# Fitting a nanobody to the helical face of a DUF4440 protein

The target is a DUF4440 domain-containing protein from *Mesorhizobium* sp., and the binder is a nanobody, a single antibody domain that grips mainly with three loops, CDR1, CDR2 and CDR3. Every structure and every outcome described here was computed; none was measured in a binding experiment.

Target sequence: MLKDDRVTEMLASWRDYFNQRLPDLLLDLYSTDATFFGTSKSGLHRGASEIRSYFPSTYEVSFREWDVIPVASDSLLVIGTYVFGKDQPGGRDQLPARFSFVLRMDGGRLRILHHHSSLEPDG

Starting nanobody: QVQLVESGGGLVRTGGSLRLSCAASGSISSIALTKWYRQAPGLQREWIATIGRYLPSIYASSVEGRFTGSRENEETVYLYLNNLEPEDTAVYYCEVTFLSSLGSYWGQGTQVTVSS

Modelled complex:
């Protein structure tokens, strides 16, 4: 599994902002021209306003594992799995999911250019 | 084993300054994020700052402009508390995420007391 310190910090921040219901800070991790396929809403979200409207979530996220794939001198692909969890009457709801982030260097830091999230298929 | 130690608390007058330290000991990778919290008596723990390595540091509105974090090295982060007020009296805690994993570690806390 290839590691990148910038990616580790990005994922930790994404988790924290998501879990703390801080969508403005979460959106700051994305490029202004970013695109997003979310797990729970259909369709592609384009740009800051549409991506912003997807959040906050009532779920919490936990990253499971990830890999980093260099794709250009200024860009990385991050692939992996995470789990969305939420306490509900009758127990905890858990939704395993897959993610891909395309990260691009922008203004001296990596930002999310594209985010794809989808549920793990049932066995 | 990995241990986190907050230090640098103490008694200061209103308007005073302190430097808190969050130091990791043990053989582990560098700190990725340091989050600072505080807990006044009878209140819930309050997030006040996140000090990044590659991302900008962010602060709660209650401390922005007065508190500043910095990385000293791969295993130590400081939080500078300036222009302290009695309302800043609390136990201050750090929580760190290391670059090698997304797991979190907490320190024991350090007391800050601001007298009028």
């Amino acid at each position: 599994m290839l590691k990148d310190d910038r990616v580790t910090e990005m994922l930790a921040s994404w988790r924290d902002y998501f879990n703390q219901r801080l969508p403005d800070l979460l959106l700051d991790l994305y490029s202004t021209d970013a695109t997003f396929f979310g797990t729970s809403k259909s369709g592609l979200h384009r740009g800051a306003s549409e991506i912003r409207s997807y959040f906050p979530s009532t779920y919490e996220v936990s990253f499971r594992e990830w890999d980093v794939i260099p794709v250009a001198s200024d860009s990385l692909l991050v692939i992996g799995t995470y789990v969305f969890g939420k306490d509900q009457p009758g127990g905890r709801d858990q939704l395993p999911a897959r993610f891909s982030f395309v990260l691009r260097m922008d203004g001296g830091r990596l930002r999310i250019l594209h985010h794809h999230s989808s549920l793990e298929p049932d066995g | 084993q990995v241990q986190l130690v907050e230090s640098g608390g103490g008694l200061v007058r209103t308007g005073g300054s302190l430097r808190l330290s969050c130091a990791a000991s043990g053989s582990i990778s560098s700190i990725a994020l340091t989050k600072w919290y505080r807990q006044a008596p009878g209140l819930q723990r309050e997030w006040i700052a996140t000090i990044g390595r590659y991302l900008p540091s962010i602060y709660a509105s209650s401390v922005e402009g007065r508190f500043t974090g910095s990385r000293e090295n791969e295993e130590t982060v400081y939080l500078y508390l300036n222009n302290l007020e009695p309302e800043d009296t609390a136990v201050y805690y750090c929580e760190v995420t290391f670059l090698s994993s997304l797991g979190s570690y907490w320190g024991q806390g350090t007391q800050v007391t601001v007298s009028s």

Residues are numbered sequentially along each chain, not by an antibody scheme.

In its predicted pose, the starting design lay mostly across target helices, over a surface where acidic residues (D5, E9, D16, D28) alternate with greasy ones (L11, A12, L25). From CDR1, the binder's L33 packed on the target's E9 and A12, while its K35 formed a salt bridge with D16. CDR2 gathered around E9: R53, Y54 and L55 each made a backbone hydrogen bond to it, Y54 also packed on D5 and R6, and L55 reached L29 and R109. Farther along, I58 packed on Y17 and L25. From CDR3, L102 sat in a greasy pocket of L11, A12, F63 and W66, also touching T8, with L99 against D5 and T97 hydrogen-bonded to R15. This was the first incumbent, the design each mutant had to beat.

## A32R/I58W

This mutant put a long, charged side chain in CDR1 and a large aromatic one in CDR2. It was predicted to bind far worse, so the incumbent stayed. In the incumbent, A32 only grazed the target's E9, while I58 packed on Y17 and L25. The model could not place either new side chain with confidence. Tryptophan may simply have been too bulky beside Y17 and L25, but the pair was tested together, so the blame cannot be divided.

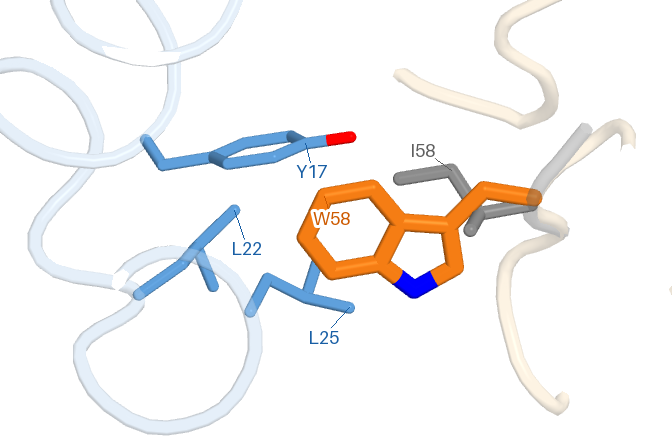
The I58W substitution laid onto the earlier design's pose, with the old side chain in gray, the new one in orange and target residues Y17, L22 and L25 in blue. The close-ups each come from a single predicted structure, whose polar contacts are dashed; the description keeps to bonds found in a majority of the models.

## A32Y/S101T

Here CDR1 gained an aromatic ring and CDR3 a single extra methyl group. Predicted affinity decreased greatly, and the starting design remained the incumbent. A32 had lightly touched E9 and S101 had lightly touched T8; neither replacement settled into a reliable position. The larger change was at position 32, where the bulk of tyrosine may have been hard to fit, though the mutant does not isolate it.

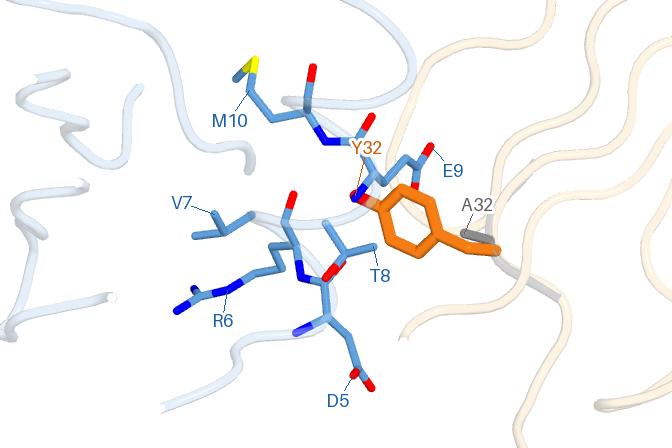
The A32Y substitution laid onto the earlier design's pose, near target residues D5, R6, V7, T8, E9 and M10.

## G52S/G103K

This mutant replaced two glycines, one in CDR2 and one in CDR3. It was predicted to bind about as well as the incumbent, which was kept. S52 grazed E9 just as G52 had, and position 103 had no lasting contact with the target before or after. With so little touching at either site, a flat result is unsurprising, even though lysine added a full positive charge.

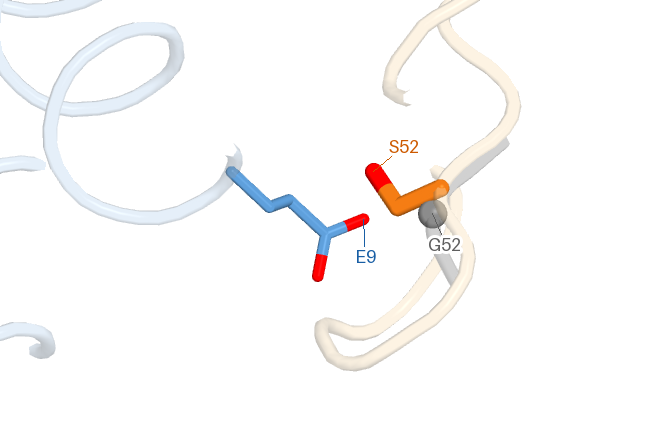
The G52S substitution beside target residue E9.

## L33N/Y54R

A greasy CDR1 residue became polar, and a CDR2 tyrosine became arginine. The pair was expected to hurt binding badly, and the incumbent held. L33 had packed on E9 and A12; Y54 had packed on D5, R6 and E9, with a backbone hydrogen bond to E9. The model gave no dependable placement for either new residue. One plausible cost is the loss of tyrosine's aromatic ring, in exchange for a positive charge near the target's own R6.

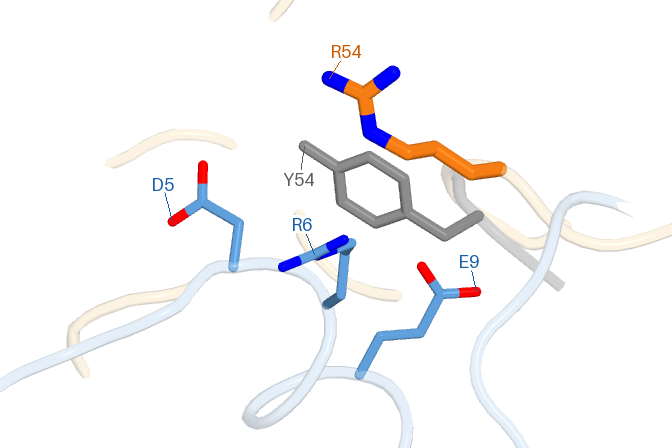
The Y54R substitution laid onto the earlier design's pose, near target residues D5, R6 and E9.

## A32L/S100G

This mutant enlarged a small CDR1 side chain and removed one from CDR3. It was a better predicted binder and became the new incumbent, so L32 and G100 were carried forward. Where A32 had only brushed E9, L32 packed on both T8 and E9. Position 100 shifted from a slight touch on K3 to a slight touch on D5.

There were losses too: L55 no longer packed on L29, and L99 gave up its backbone hydrogen bond to T8. The added greasy surface at position 32 probably helped, but S100G came with it and may share the credit.

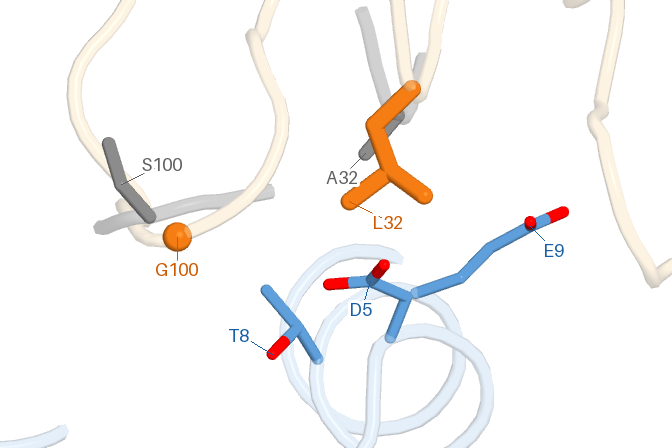
The A32L and S100G substitutions near target residues D5, T8 and E9.

## L55I

This single substitution exchanged leucine for an isomer of the same size and greasiness. Even so, it was predicted to impair binding severely, and the incumbent was retained. L55 had packed on E9 and R109 and made a backbone hydrogen bond to E9; I55 had no trustworthy placement. Since size and polarity are matched, the different branching of the side chain is the likeliest culprit, though the contacts alone do not prove it.

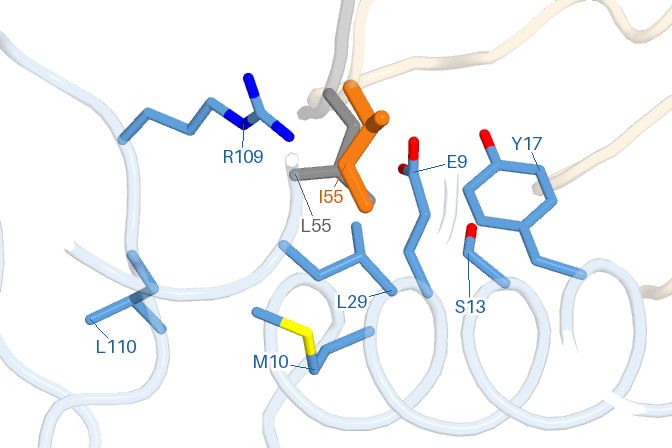
The L55I substitution near target residues E9, M10, S13, Y17, L29, R109 and L110.

## L33G/Y54R

Arginine returned at position 54, this time with glycine at 33. The mutant was a much poorer predicted binder, and the incumbent was unchanged. L33's packing on E9 and Y54's contacts with D5, R6 and E9 gave way to an uncertain pose. Glycine has no side chain with which to pack, so it may have added to the damage. Y54R has now appeared in two failures, but never alone.

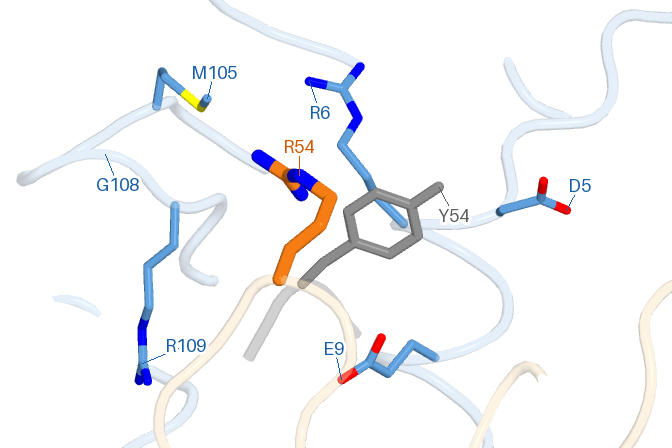
The Y54R substitution laid onto the earlier design's pose, near target residues D5, R6, E9, M105, G108 and R109.

## L32Q/L99R

Two leucines, one in CDR1 and one in CDR3, became polar or charged. Predicted affinity decreased sharply, and the incumbent stayed in place, yet this time the contacts looked richer. Q32 packed on D5 and E9 and hydrogen-bonded to E9 and to the backbone of D5. R99 still packed on D5, R53 gained a salt bridge with D5, Y54 gained a hydrogen bond to it, and L55 packed on L29 again.

The contact list therefore does not explain the result. A possible reason is that the new polar bonds did not repay the loss of two greasy side chains.

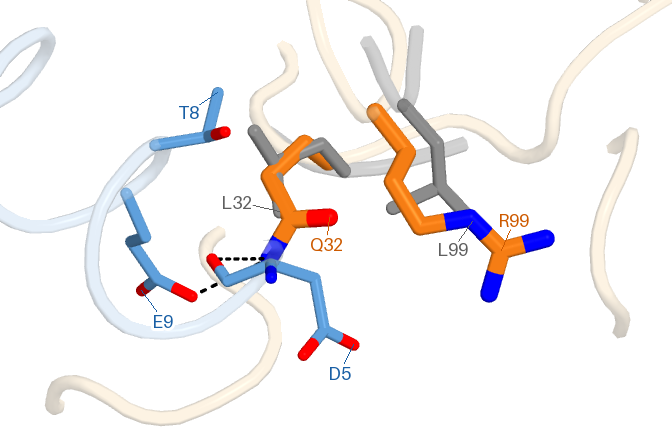
The L32Q and L99R substitutions near target residues D5, T8 and E9.

## R53F

This CDR2 substitution replaced a positive charge with an aromatic ring. It was expected to hurt binding by a wide margin, leaving the incumbent as it was. R53 had made a backbone hydrogen bond to E9, a bond that does not depend directly on its side chain, but F53 could not be positioned with confidence. Losing a positive charge close to an acidic residue is a reasonable explanation.

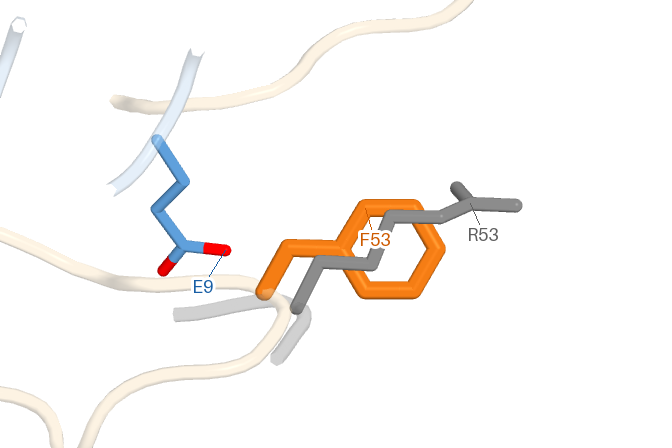
The R53F substitution beside target residue E9.

## Y54F/L102I

One substitution removed only a hydroxyl group, and the other swapped leucine for isoleucine in CDR3. Together they were predicted to bind far worse, and the incumbent was kept. Oddly, the contacts barely moved. F54 still packed on D5, R6 and E9 and kept its backbone hydrogen bond to E9. I102 still filled the pocket of A12, F63 and W66, added L11, and kept its backbone bond to R15. Nothing in these contacts accounts for so large a drop, and the pair does not show which change mattered.

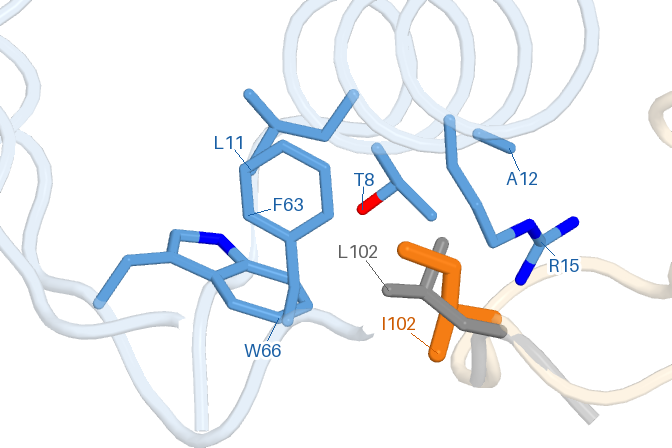
The L102I substitution near target residues T8, L11, A12, R15, F63 and W66.

## I58Q

A greasy CDR2 residue became polar but uncharged. The mutant was predicted to bind about equally well, so the incumbent remained. Q58 kept its packing on L25 but lost Y17. Elsewhere, the binder's Y37 gained a hydrogen bond to Q20 and its W47 packed on L25. These gains may have offset the lost greasy contact.

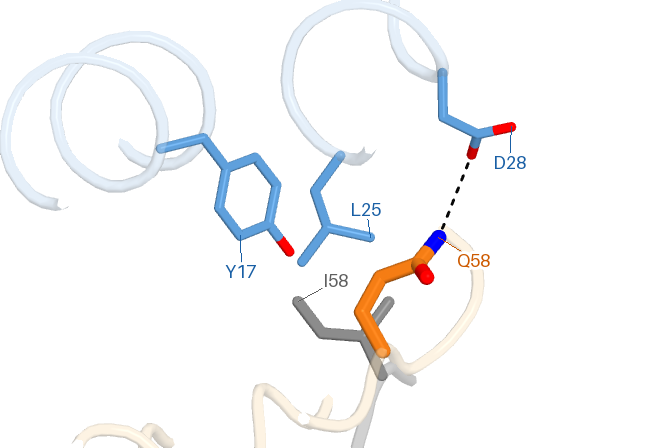
The I58Q substitution near target residues Y17, L25 and D28.

## G52D/L55F

This mutant placed an acid at position 52 and an aromatic ring at 55, both in CDR2. It was predicted to impair binding greatly, and the incumbent held its place. G52 had grazed E9, while L55 had packed on E9 and R109 with a backbone bond to E9; the model was sure of neither replacement. Aspartate would bring a negative charge towards the acidic E9, a likely source of repulsion, but the change at L55 may have done as much harm.

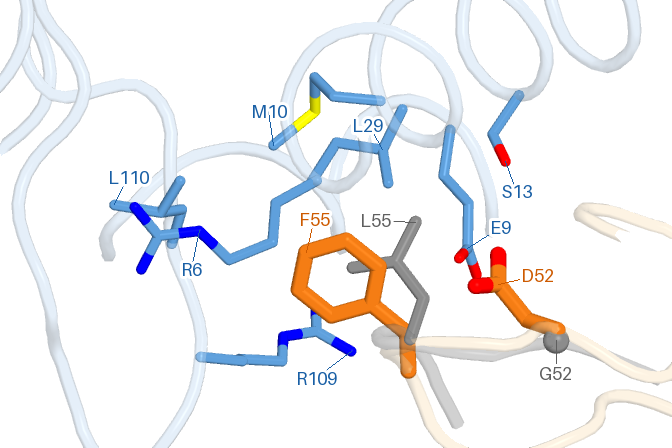
The L55F and G52D substitutions laid onto the earlier design's pose, near target residues R6, E9, M10, S13, L29, R109 and L110.

## L32R/L99N

The same two leucines were changed again, now to arginine and asparagine. Binding was predicted to be much weaker, and the incumbent survived. L32's packing on T8 and E9 and L99's packing on D5 were both replaced by an unreliable pose. As with L32Q/L99R, the loss of greasy surface at both sites is a plausible cause, but neither position was tested separately.

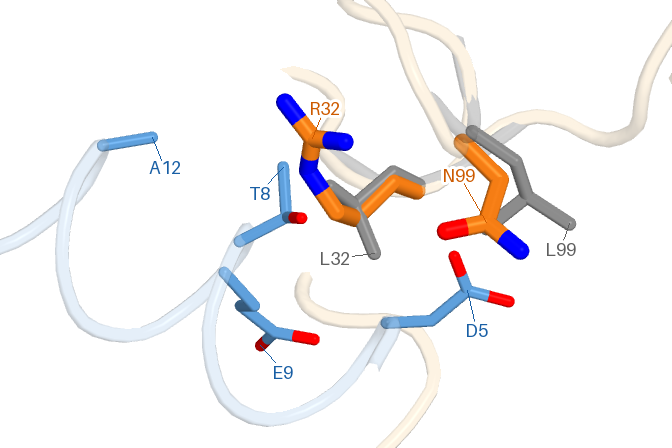
The L32R and L99N substitutions laid onto the earlier design's pose, near target residues D5, T8, E9 and A12.

## P56W

This single substitution replaced a compact CDR2 proline with the largest natural side chain. It was a far poorer predicted binder, and the incumbent did not change. P56 had packed on the target's R109, whereas W56 found no convincing position. The much greater bulk probably could not be accommodated there.

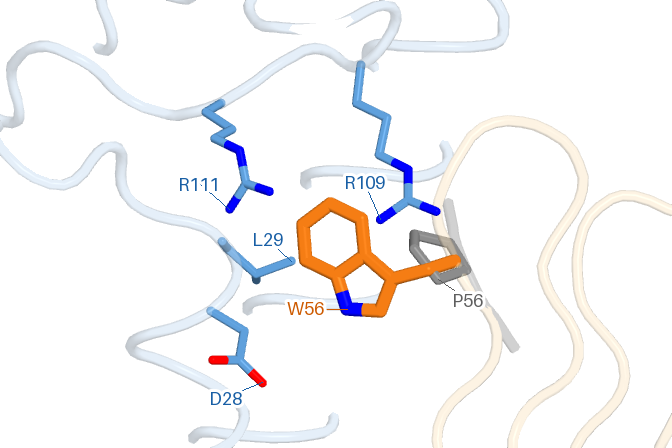
The P56W substitution near target residues D28, L29, R109 and R111.

## L33Q

Glutamine replaced leucine in CDR1, this time with no partner. Predicted affinity was essentially unchanged, so the incumbent stayed. Q33 still packed on E9 and added a hydrogen bond to S13, while L102 picked up packing on T8. The new polar contact may have balanced the loss of a greasy side chain. Position 33 thus tolerates at least one polar residue, which makes it less likely that L33 changes alone sank the two Y54R mutants.

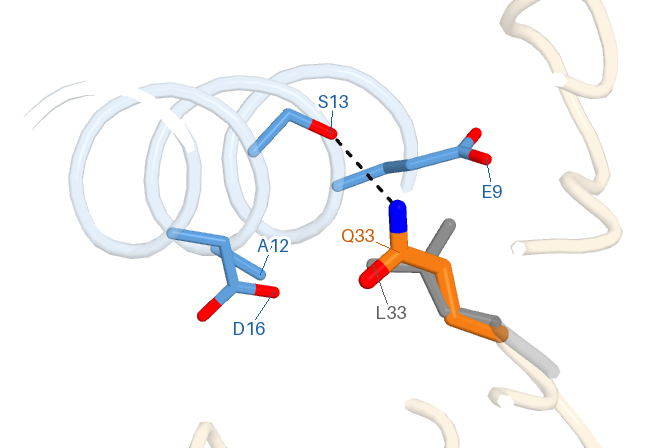
The L33Q substitution near target residues E9, A12, S13 and D16.

## I58K

Position 58 was changed alone once more, now to a long, positively charged residue. This substitution is expected to help, and the mutant became the new incumbent, carrying K58 forward. I58 had packed on Y17 and L25. K58 gave up Y17 but stayed against L25 and formed a salt bridge with D28.

W47 also packed on L25, and L102 on T8. Compared with the neutral I58Q, this result suggests that charge, not polarity alone, is what pays near D28.

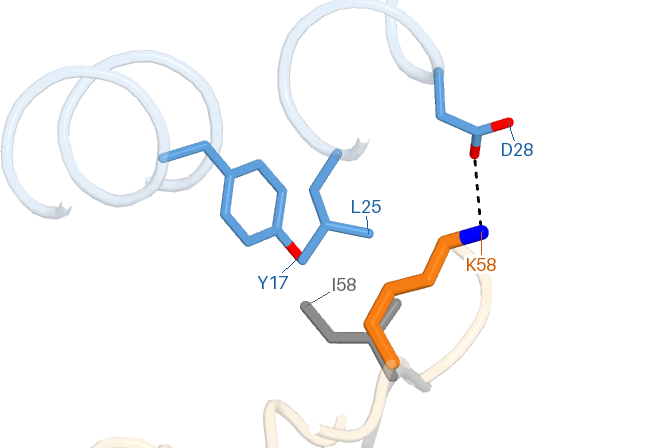
The I58K substitution near target residues Y17, L25 and D28.

## L102I/G103D

The leucine-to-isoleucine swap at 102 returned, now paired with an acid at 103. The mutant was predicted to bind better and became the incumbent, with both substitutions carried forward. I102 kept every contact of L102: T8, L11, A12, F63, W66 and the backbone hydrogen bond to R15. Position 103 again had no lasting contact with the target.

The contacts do not explain the gain or say which substitution earned it. The result does show that I102 can be accommodated, which casts more suspicion on Y54F in the earlier pair, although the incumbent had changed in between.

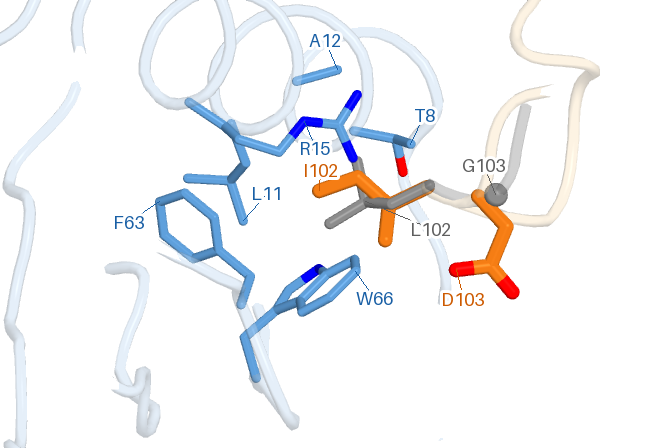
The L102I and G103D substitutions near target residues T8, L11, A12, R15, F63 and W66.

## L32A/K58I

This mutant restored the starting residues at positions 32 and 58. It was predicted to bind far worse, and the incumbent was retained. L32 had packed on D5, T8 and E9, and K58 had packed on L25 and bridged to D28; neither reverted residue had a confident placement. Losing greasy contact and a salt bridge together fits the direction of the change. It does not explain why the pose became so uncertain, since the starting design carried these same two residues in a defined pose.

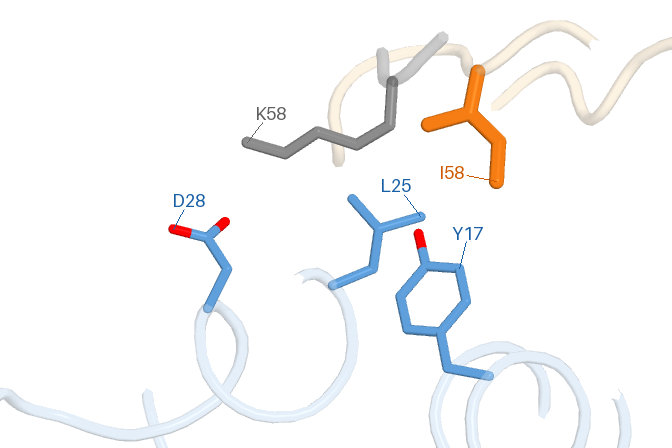
The K58I substitution near target residues Y17, L25 and D28.

## G52M/L55V

Two neighbouring CDR2 positions changed, one gaining a long side chain and the other losing a carbon. The prediction was for much weaker binding, and the incumbent stood. G52's light touch on E9 and L55's packing and backbone bond to E9 were replaced by a pose the model could not support. Valine is shorter than leucine and may reach the target less well, but methionine at 52 could equally be responsible.

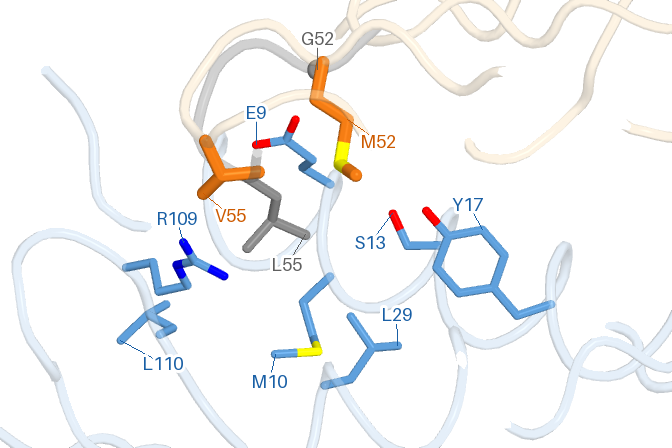
The L55V and G52M substitutions near target residues E9, M10, S13, Y17, L29, R109 and L110.

## The final design

The overall best was the incumbent left by L102I/G103D. It differs from the start by A32L, S100G, I58K, L102I and G103D, and it is predicted to bind far better than the starting design, with a confident interface.

Final nanobody: QVQLVESGGGLVRTGGSLRLSCAASGSISSILLTKWYRQAPGLQREWIATIGRYLPSKYASSVEGRFTGSRENEETVYLYLNNLEPEDTAVYYCEVTFLGSIDSYWGQGTQVTVSS

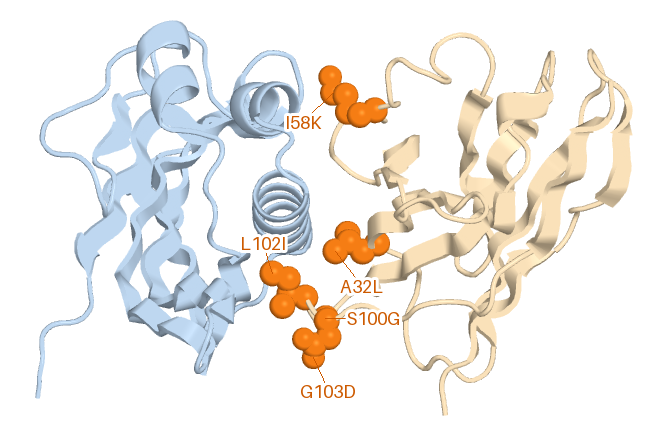
The whole final complex, with the target in pale blue, the binder in pale orange and the side chains that differ from the start shown as orange spheres.

## What this target wants from a binder

The predictions favor a binder that matches this surface's mixed character, greasy in some places and positively charged in others. The clearest lesson is at position 58, where three residues were tried alone in the same incumbent: isoleucine and glutamine were about equal, and lysine, able to pair with D28, was better. K35, which bridges to D16, follows the same logic but was never varied.

Position 102 needs a branched, greasy side chain for the pocket of L11, A12, F63 and W66; both leucine and isoleucine can fill it. Position 32 appears to favor leucine over alanine, arginine, tyrosine or glutamine, though every change there came with a partner. L99 looks worth keeping for similar reasons, with the same doubt.

CDR2 is the least forgiving part. L55 failed as isoleucine on its own, and as phenylalanine or valine in pairs, so its exact shape seems to matter. R53 and P56 each failed when replaced by a large aromatic residue. Y54 is best left as tyrosine: arginine and even phenylalanine appeared only in much poorer predicted binders, always with a partner.

Position 33 is more relaxed, accepting leucine or glutamine. At position 52, serine was harmless, while aspartate and methionine were tested only beside damaging changes at L55. What the predictions advise against is bulk forced into CDR2, altered shape at L55, and polar contacts bought by giving up greasy ones at 32 and 99. A longer list of contacts, as L32Q/L99R showed, does not guarantee a better predicted binder.